A tryptophan on a target loop stands out at this site, which also takes in a helix and nearby strands. The target is a tyrosine specific protein phosphatases domain-containing protein from Chloroflexota, and the binder is a nanobody.

Target sequence: MVEPRATRLLLPQLPRVTTELWMGGASAALGEPLRPSDLAGAWVVDCAGDMPPAYRAAAGLWLERVFADVEEPPPTYPRLAALARSLAHCLARTGARRDGWEHPHEPPPRLYVLCAAGLNRSGLVTGRILRELGLSGEETLAVIARHRPGALNNLTFARLVCA

Starting nanobody: QVKLEESGGGLVQAGRSLRLSCAASEHTDRIWEMGWFRQAPGKERESVAVILLALGVTSYADSVKGRFTISRDNAKKTLYLQMNSLKPEDTAVYYCAARYYDPGVPPSWGQGTQVTVSS

Computed backbone of the complex, before any changes:
């Protein structure tokens, strides 16, 4: 039985982001084995819909956003981009109190972006999160490739990350 | 800049239900969070329920957990608050509000709708 795996992306250029950002997949070859207990309190973006049920039950928040790994922009790309922006906003802790808002949202300790192989679908969403956090397209591709060699080999997705 | 219009308030007996609606004047990708707030006479305005629109993540005040549910109809651009098992302590003016991604933009507020719960 193949265990899910994920890799932590190290982001020293984003010192205000205290959330650990992880990228991986349910049948990924790369990364550390991921156990359900690792997801306690974590937020998960599930891009492939193939995670075992015990992982979903263990997570603090499960965001299912399934789309195909094909050389076309996802039909749901505007929703994926909006998701990435909202997650980035949470991670940047831009929820500082404003007049009339007394419930600041706390960022999660960990955010996992998962698909099947942990290369393309998770790379697109992770890449857009990093762009919203202020990395350039080049920096984003470099960070992802350094931690997960072969990620974003889908050139359409790579272009969407850089756009 | 979005205009928010609440509806659905009224007088209701304790133990009964109401559903509040908040219509937004336009579709905008600039809204990060929406919520319901309330203000009882002589008290400060308090958060009741909030939702992060793109994520669907919700948060509730302890006093309403399990009784109130915030939701959004994406097609209608309408925010709802389902209020079950109402108590006299829930009596207040209820406001819909929207907070934007840009922290320099102040939140938008509706004019409010009165909810009165009789014992």
């Amino acid at each position: 039985m193949v265990e899910p795996r994920a890799t932590r992306l190290l982001l020293p250029q984003l010192p205000r982001v205290t959330t650990e950002l992880w990228m991986g997949g349910a049948s990924a070859a790369l990364g550390e084995p991921l156990r359900p207990s690792d997801l306690a309190g974590a937020w998960v973006v599930d891009c492939a819909g193939d995670m075992p049920p015990a992982y979903r039950a263990a997570a603090g928040l499960w965001l299912e956003r399934v789309f195909a790994d094909v050389e076309e922009p996802p039909p749901t790309y505007p929703r994926l981009a909006a998701l990435a922006r909202s997650l980035a906003h949470c991670l940047a802790r831009t929820g500082a109190r404003r007049d009339g808002w007394e419930h600041p949202h706390e960022p999660p300790p960990r955010l996992y972006v998962l698909c099947a192989a942990g290369l393309n679908r998770s790379g697109l969403v992770t890449g857009r999160i990093l762009r919203e956090l202020g990395l350039s397209g080049e920096e984003t591709l470099a960070v992802i490739a350094r931690h997960r060699p072969g990620a974003l080999n889908n050139l359409t997705f790579a272009r969407l990350v850089c756009a | 800049q979005v205009k928010l219009e609440e509806s659905g308030g009224g007088l209701v007996q304790a133990g009964r239900s109401l559903r509040l609606s908040c219509a937004a004047s336009e579709h905008t990708d600039r809204i990060w969070e929406m919520g319901w707030f309330r203000q009882a006479p002589g008290k400060e305005r308090e958060s009741v329920a909030v939702i992060l629109l793109a994520l669907g993540v919700t948060s509730y005040a302890d006093s309403v957990k399990g009784r109130f549910t915030i939701s959004r109809d994406n097609a209608k651009k309408t925010l709802y608050l389902q209020m079950n098992s109402l108590k006299p302590e829930d009596t207040a003016v209820y406001y819909c509000a929207a907070r934007y991604y840009d922290p320099g933009v102040p939140p938008s507020w509706g004019q409010g709708t009165q909810v009165t719960v009789s014992s």

All structures here are modeled, so every effect on binding is a prediction, not a measurement. Numbering runs sequentially along each chain, without an antibody scheme. Edits always alter the parent, the best binder so far, whose recognition loops are CDR1, CDR2 and CDR3.

## Design 1

Binder Gly35 in CDR1 only grazes the loop tryptophan, target Trp101, so what does p.Gly35Ser do? It is predicted to be very harmful. No reliable binding pose emerges, perhaps because there is little room here for a side chain.

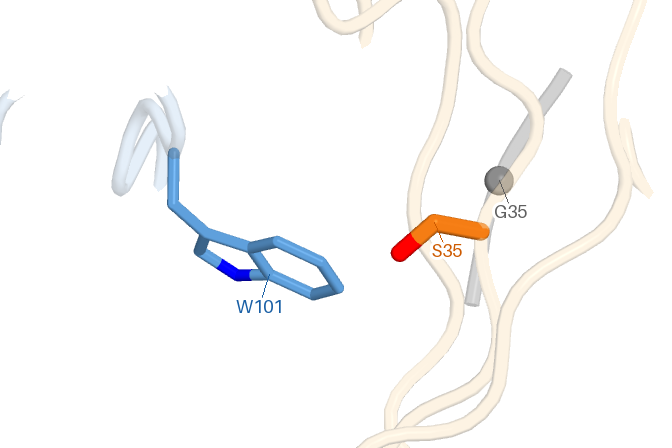
Binder p.Gly35Ser beside target Trp101, with the old side chain gray, the new orange and target residues blue. Only one of the repeated predictions is pictured each time, with dashes for its possible hydrogen bonds; a bond that most other predictions lack is treated as absent in the text.

## Design 2

What follows from p.Leu52Asn and p.Pro107Trp, which replace residues resting on target His105 and Trp101, respectively? The pair is computed to be strongly unfavorable. The binder cannot be placed with confidence; lost hydrophobic packing or added bulk could be responsible.

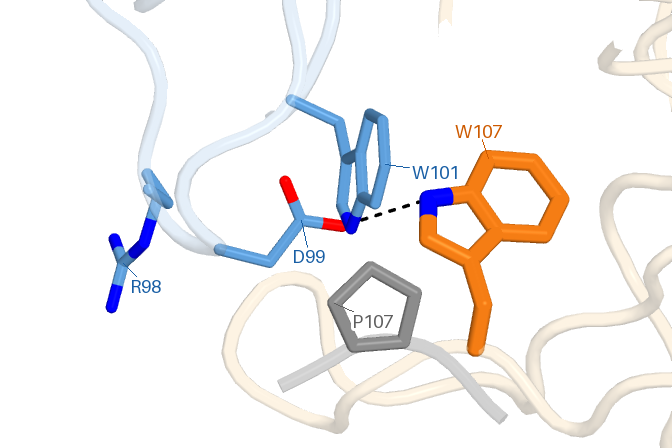
Binder p.Pro107Trp with target Arg98, Asp99 and Trp101.

## Design 3

Binder Trp32 hydrogen-bonds to target Ser86 and touches Ser86, His89 and Gly95. Binder Val57 meets target Leu61, and binder Tyr101 meets target Arg85, Ser86 and His89. How do p.Trp32Leu, p.Val57Ile and p.Tyr101Phe fare together?

They are predicted to be helpful, and this design becomes the parent. In a shifted pose, Leu32 touches target Ser86 and His89, Ile57 adds target Trp43, and Phe101 keeps target Arg85 and Ser86. Nonpolar packing may fit better, though the edits are not separated here.

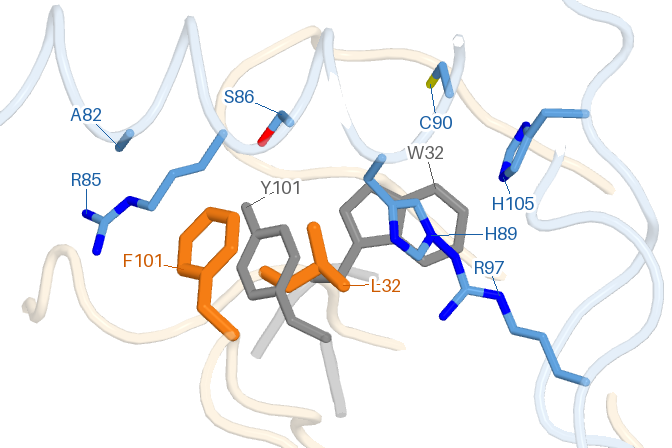
Binder p.Trp32Leu and p.Tyr101Phe with target Arg85, Ser86 and His89.

## Design 4

Binder Phe101 lies against target Arg85 and Ser86. What if p.Phe101Tyr restores its hydroxyl? The reversal is computed to be unfavorable. Tyrosine regains target His89, but may pay for partly burying a polar group.

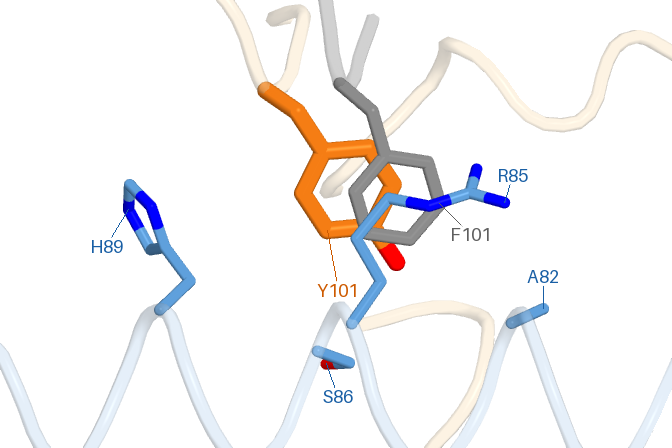
Binder p.Phe101Tyr with target Arg85, Ser86 and His89.

## Design 5

What about p.Ala97Phe, where alanine touches target Trp101, combined with p.Phe101Val against target Arg85 and Ser86? This combination is predicted to be harmful. Phe97 finds no lasting partner, Val101 keeps only target Arg85, and binder Glu33 and Arg99 stop packing against target Trp101. Either size change could disturb the fit.

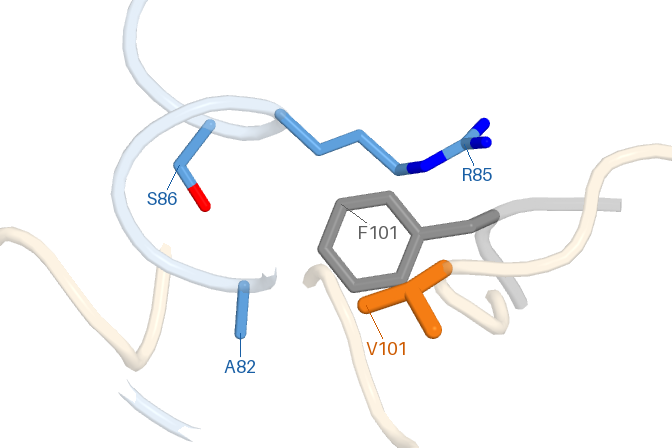
Binder p.Phe101Val with target Ala82, Arg85 and Ser86.

## Design 6

Binder Ser59 in CDR2 just brushes target His103 and Pro104. Does p.Ser59Arg matter? It is predicted to be harmless but no real gain, so the parent stays. Arginine reaches target His105, a contact that apparently adds little.

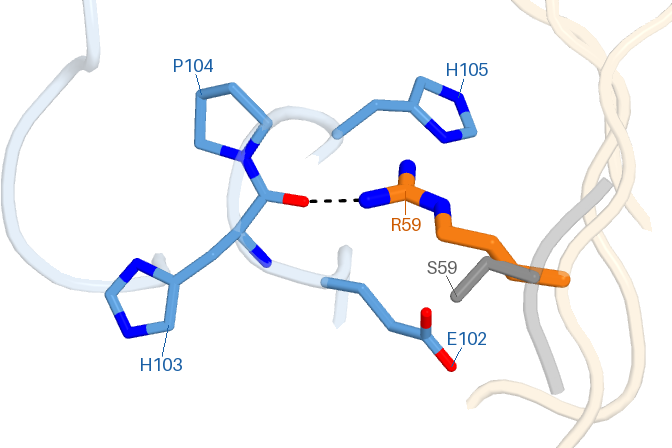
Binder p.Ser59Arg with target His103, Pro104 and His105.

## Design 7

Binder Arg99 rests on target Trp101, near the similarly charged target Arg98. Binder Phe101 meets target Arg85 and Ser86, while binder Val105 has no stable partner. What do p.Arg99Lys, p.Phe101Tyr and p.Val105Asp bring?

Together they are computed to be unfavorable. Lys99 retains target Trp101, Asp105 stays unengaged, and Tyr101 hydrogen-bonds to target Ser86 and the Ala82 backbone. The new bonds may not repay the cost of shedding water, but no single edit can be blamed.

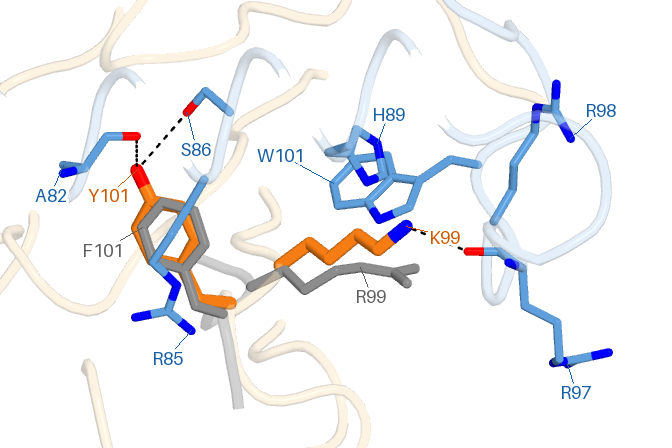
Binder p.Arg99Lys and p.Phe101Tyr with target Ala82, Ser86, Arg98 and Trp101.

## Design 8

Binder Ala54 in CDR2 makes a backbone hydrogen bond to target Arg65. How does p.Ala54His compare? The edit is predicted to be helpful and is carried forward. Histidine keeps that bond and leans on target Ala82, suggesting that its ring fills space beside the helix.

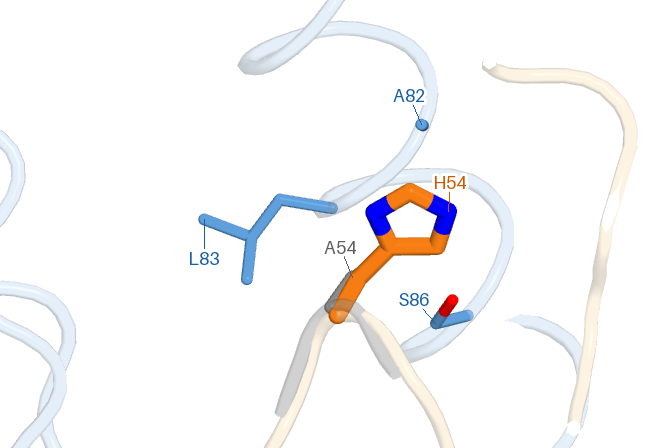
Binder p.Ala54His with target Ala82, Leu83 and Ser86.

## Design 9

Binder Gly35 skims target Trp101, binder Leu55 sits against target Ser86 and Leu87, and binder Ser59 now meets target Pro104. What happens with p.Gly35Phe, p.Leu55Ala and p.Ser59Asn?

The set is computed to be highly unfavorable. The pose moves, with Phe35 against target Trp101, Asn59 hydrogen-bonded to the target Pro104 backbone, and Ala55 making only glancing contacts. Crowding at 35 and lost packing at 55 are both plausible causes.

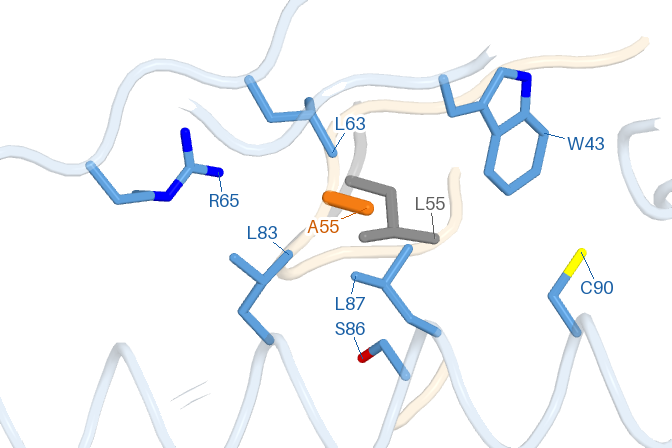
Binder p.Leu55Ala with target Leu63, Leu83, Ser86 and Leu87.

## Design 10

Binder His54 touches target Ala82 and has a backbone hydrogen bond to target Arg65. What does p.His54Pro change? Proline is predicted to be very harmful. Both contacts persist and target Ser86 joins them, so local contacts do not explain the result. Proline may strain CDR2, and binder Asp29 also loses target Pro78.

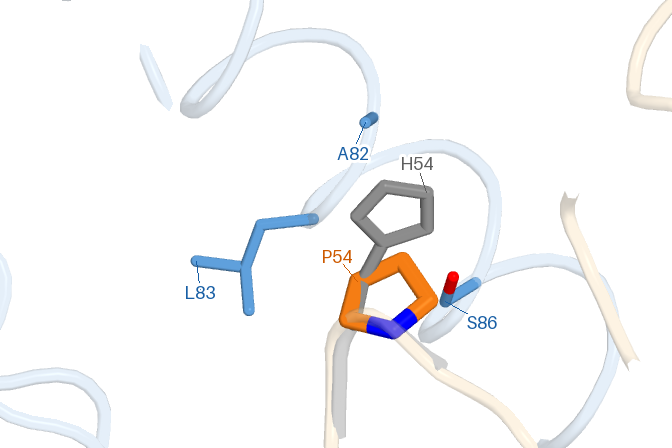
Binder p.His54Pro with target Ala82, Leu83 and Ser86.

## Design 11

With binder Ile57 lying on target strand residues Trp43 and Leu61, how does p.Ile57Gln fare? It is computed to be unfavorable. Glutamine keeps both neighbors, but its polar amide probably suits this hydrophobic patch less well.

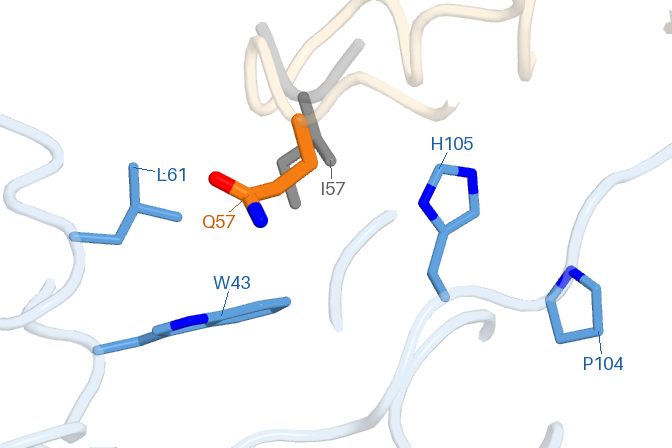
Binder p.Ile57Gln with target Trp43 and Leu61.

## Design 12

What comes of p.Asp29Glu and p.Ser59Tyr, at positions touching target Pro78 and Pro104, respectively? The pair is computed to be favorable, giving a new parent. Glu29 stays on target Pro78, while Tyr59 spans target His103 and Pro104. The broad ring may help, although either edit could supply the gain.

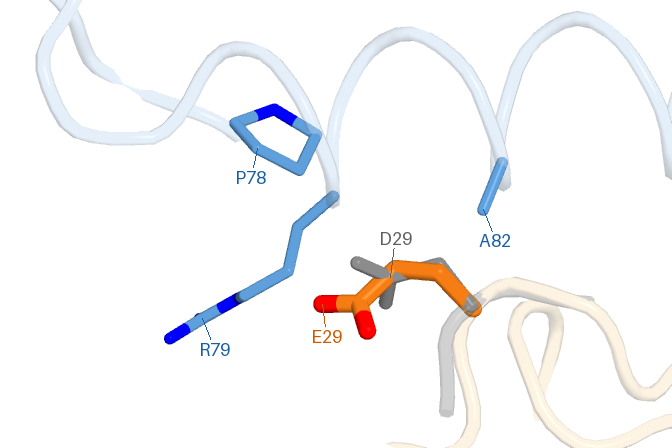
Binder p.Asp29Glu with target Pro78, Arg79 and Ala82.

## Design 13

Binder Arg99 lies against target Trp101, now near the positive target Arg97. What is the effect of p.Arg99His? It is predicted to be severely harmful. Histidine touches target Arg98, Asp99 and Trp101 and hydrogen-bonds to the last, so the contacts offer no clear explanation.

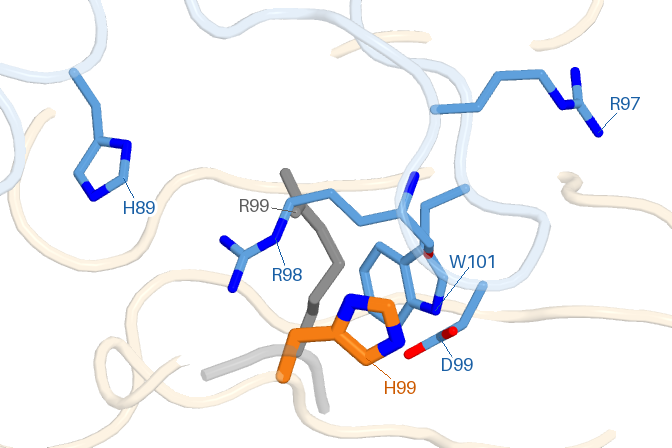
Binder p.Arg99His with target Arg98, Asp99 and Trp101.

## Design 14

What if p.Arg99Ile replaces that same arginine on target Trp101? This too is computed to be strongly unfavorable. Isoleucine contacts target Arg98 and Trp101. Arginine's flat, charged tip may suit the tryptophan ring in a way that isoleucine, histidine and lysine do not match.

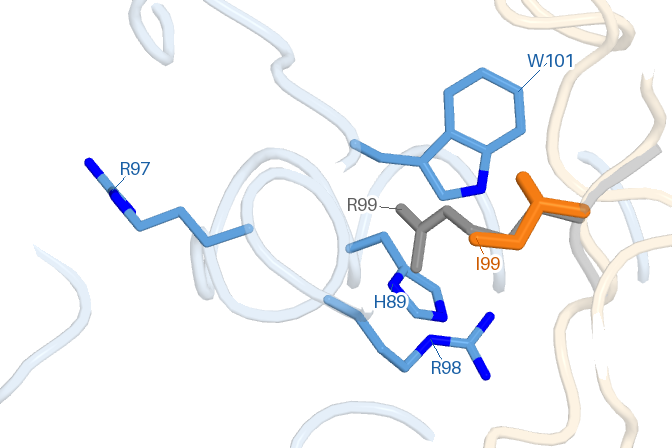
Binder p.Arg99Ile with target Arg97, Arg98 and Trp101.

## Design 15

Binder Glu29 touches target Pro78, binder Tyr59 covers target His103 and Pro104, and binder Phe101 meets target Arg85 and Ser86. How do the reversals p.Glu29Asp, p.Tyr59Ser and p.Phe101Tyr perform?

They are predicted to be very harmful. Asp29 makes a backbone hydrogen bond to target Arg85 and Tyr101 bonds to target Ser86 and the Ala82 backbone, but Ser59 loses target His103. Reduced packing and a buried hydroxyl may both contribute.

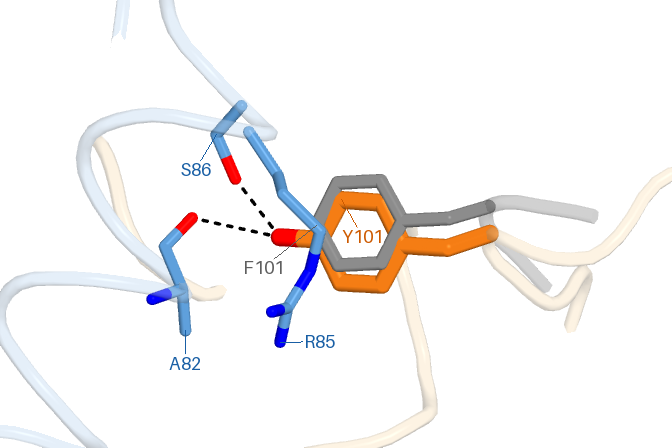
Binder p.Phe101Tyr with target Ala82, Arg85 and Ser86.

## What the predictions favor

Design 12 is the best overall, with a confidently modeled interface and far better predicted binding than the start. It carries p.Asp29Glu, p.Trp32Leu, p.Ala54His, p.Val57Ile, p.Ser59Tyr and p.Tyr101Phe.

Final nanobody: QVKLEESGGGLVQAGRSLRLSCAASEHTERILEMGWFRQAPGKERESVAVILLHLGITYYADSVKGRFTISRDNAKKTLYLQMNSLKPEDTAVYYCAARYFDPGVPPSWGQGTQVTVSS

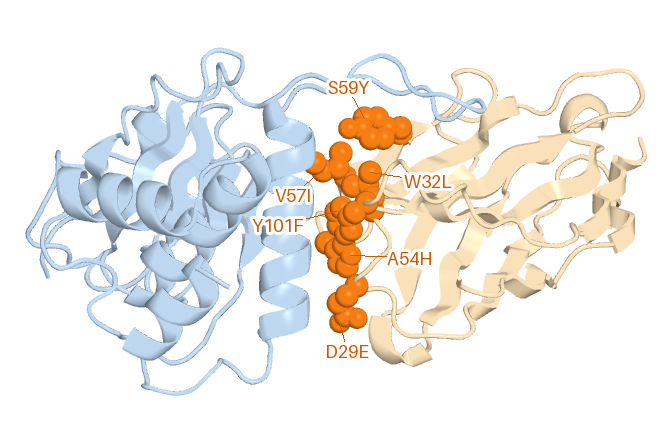
The final complex, with the target pale blue, the binder pale orange and side chains that differ from the start as orange spheres.

The predictions favor surrounding target Trp101 with binder Glu33, Phe37, Val50, Ala97 and Arg99, keeping arginine at 99 and glycine at 35. Along the target helix, they favor binder His54 and the nonpolar ring of Phe101, and on the strands, hydrophobic binder Ile57. Binder Glu29, Leu32, Leu55 and Tyr59 complete the interface, though their support comes only from combined edits.

They argue against proline at binder position 54, a polar amide at 57, a hydroxyl on the ring at 101 and shorter replacements for Arg99, even when these add contacts.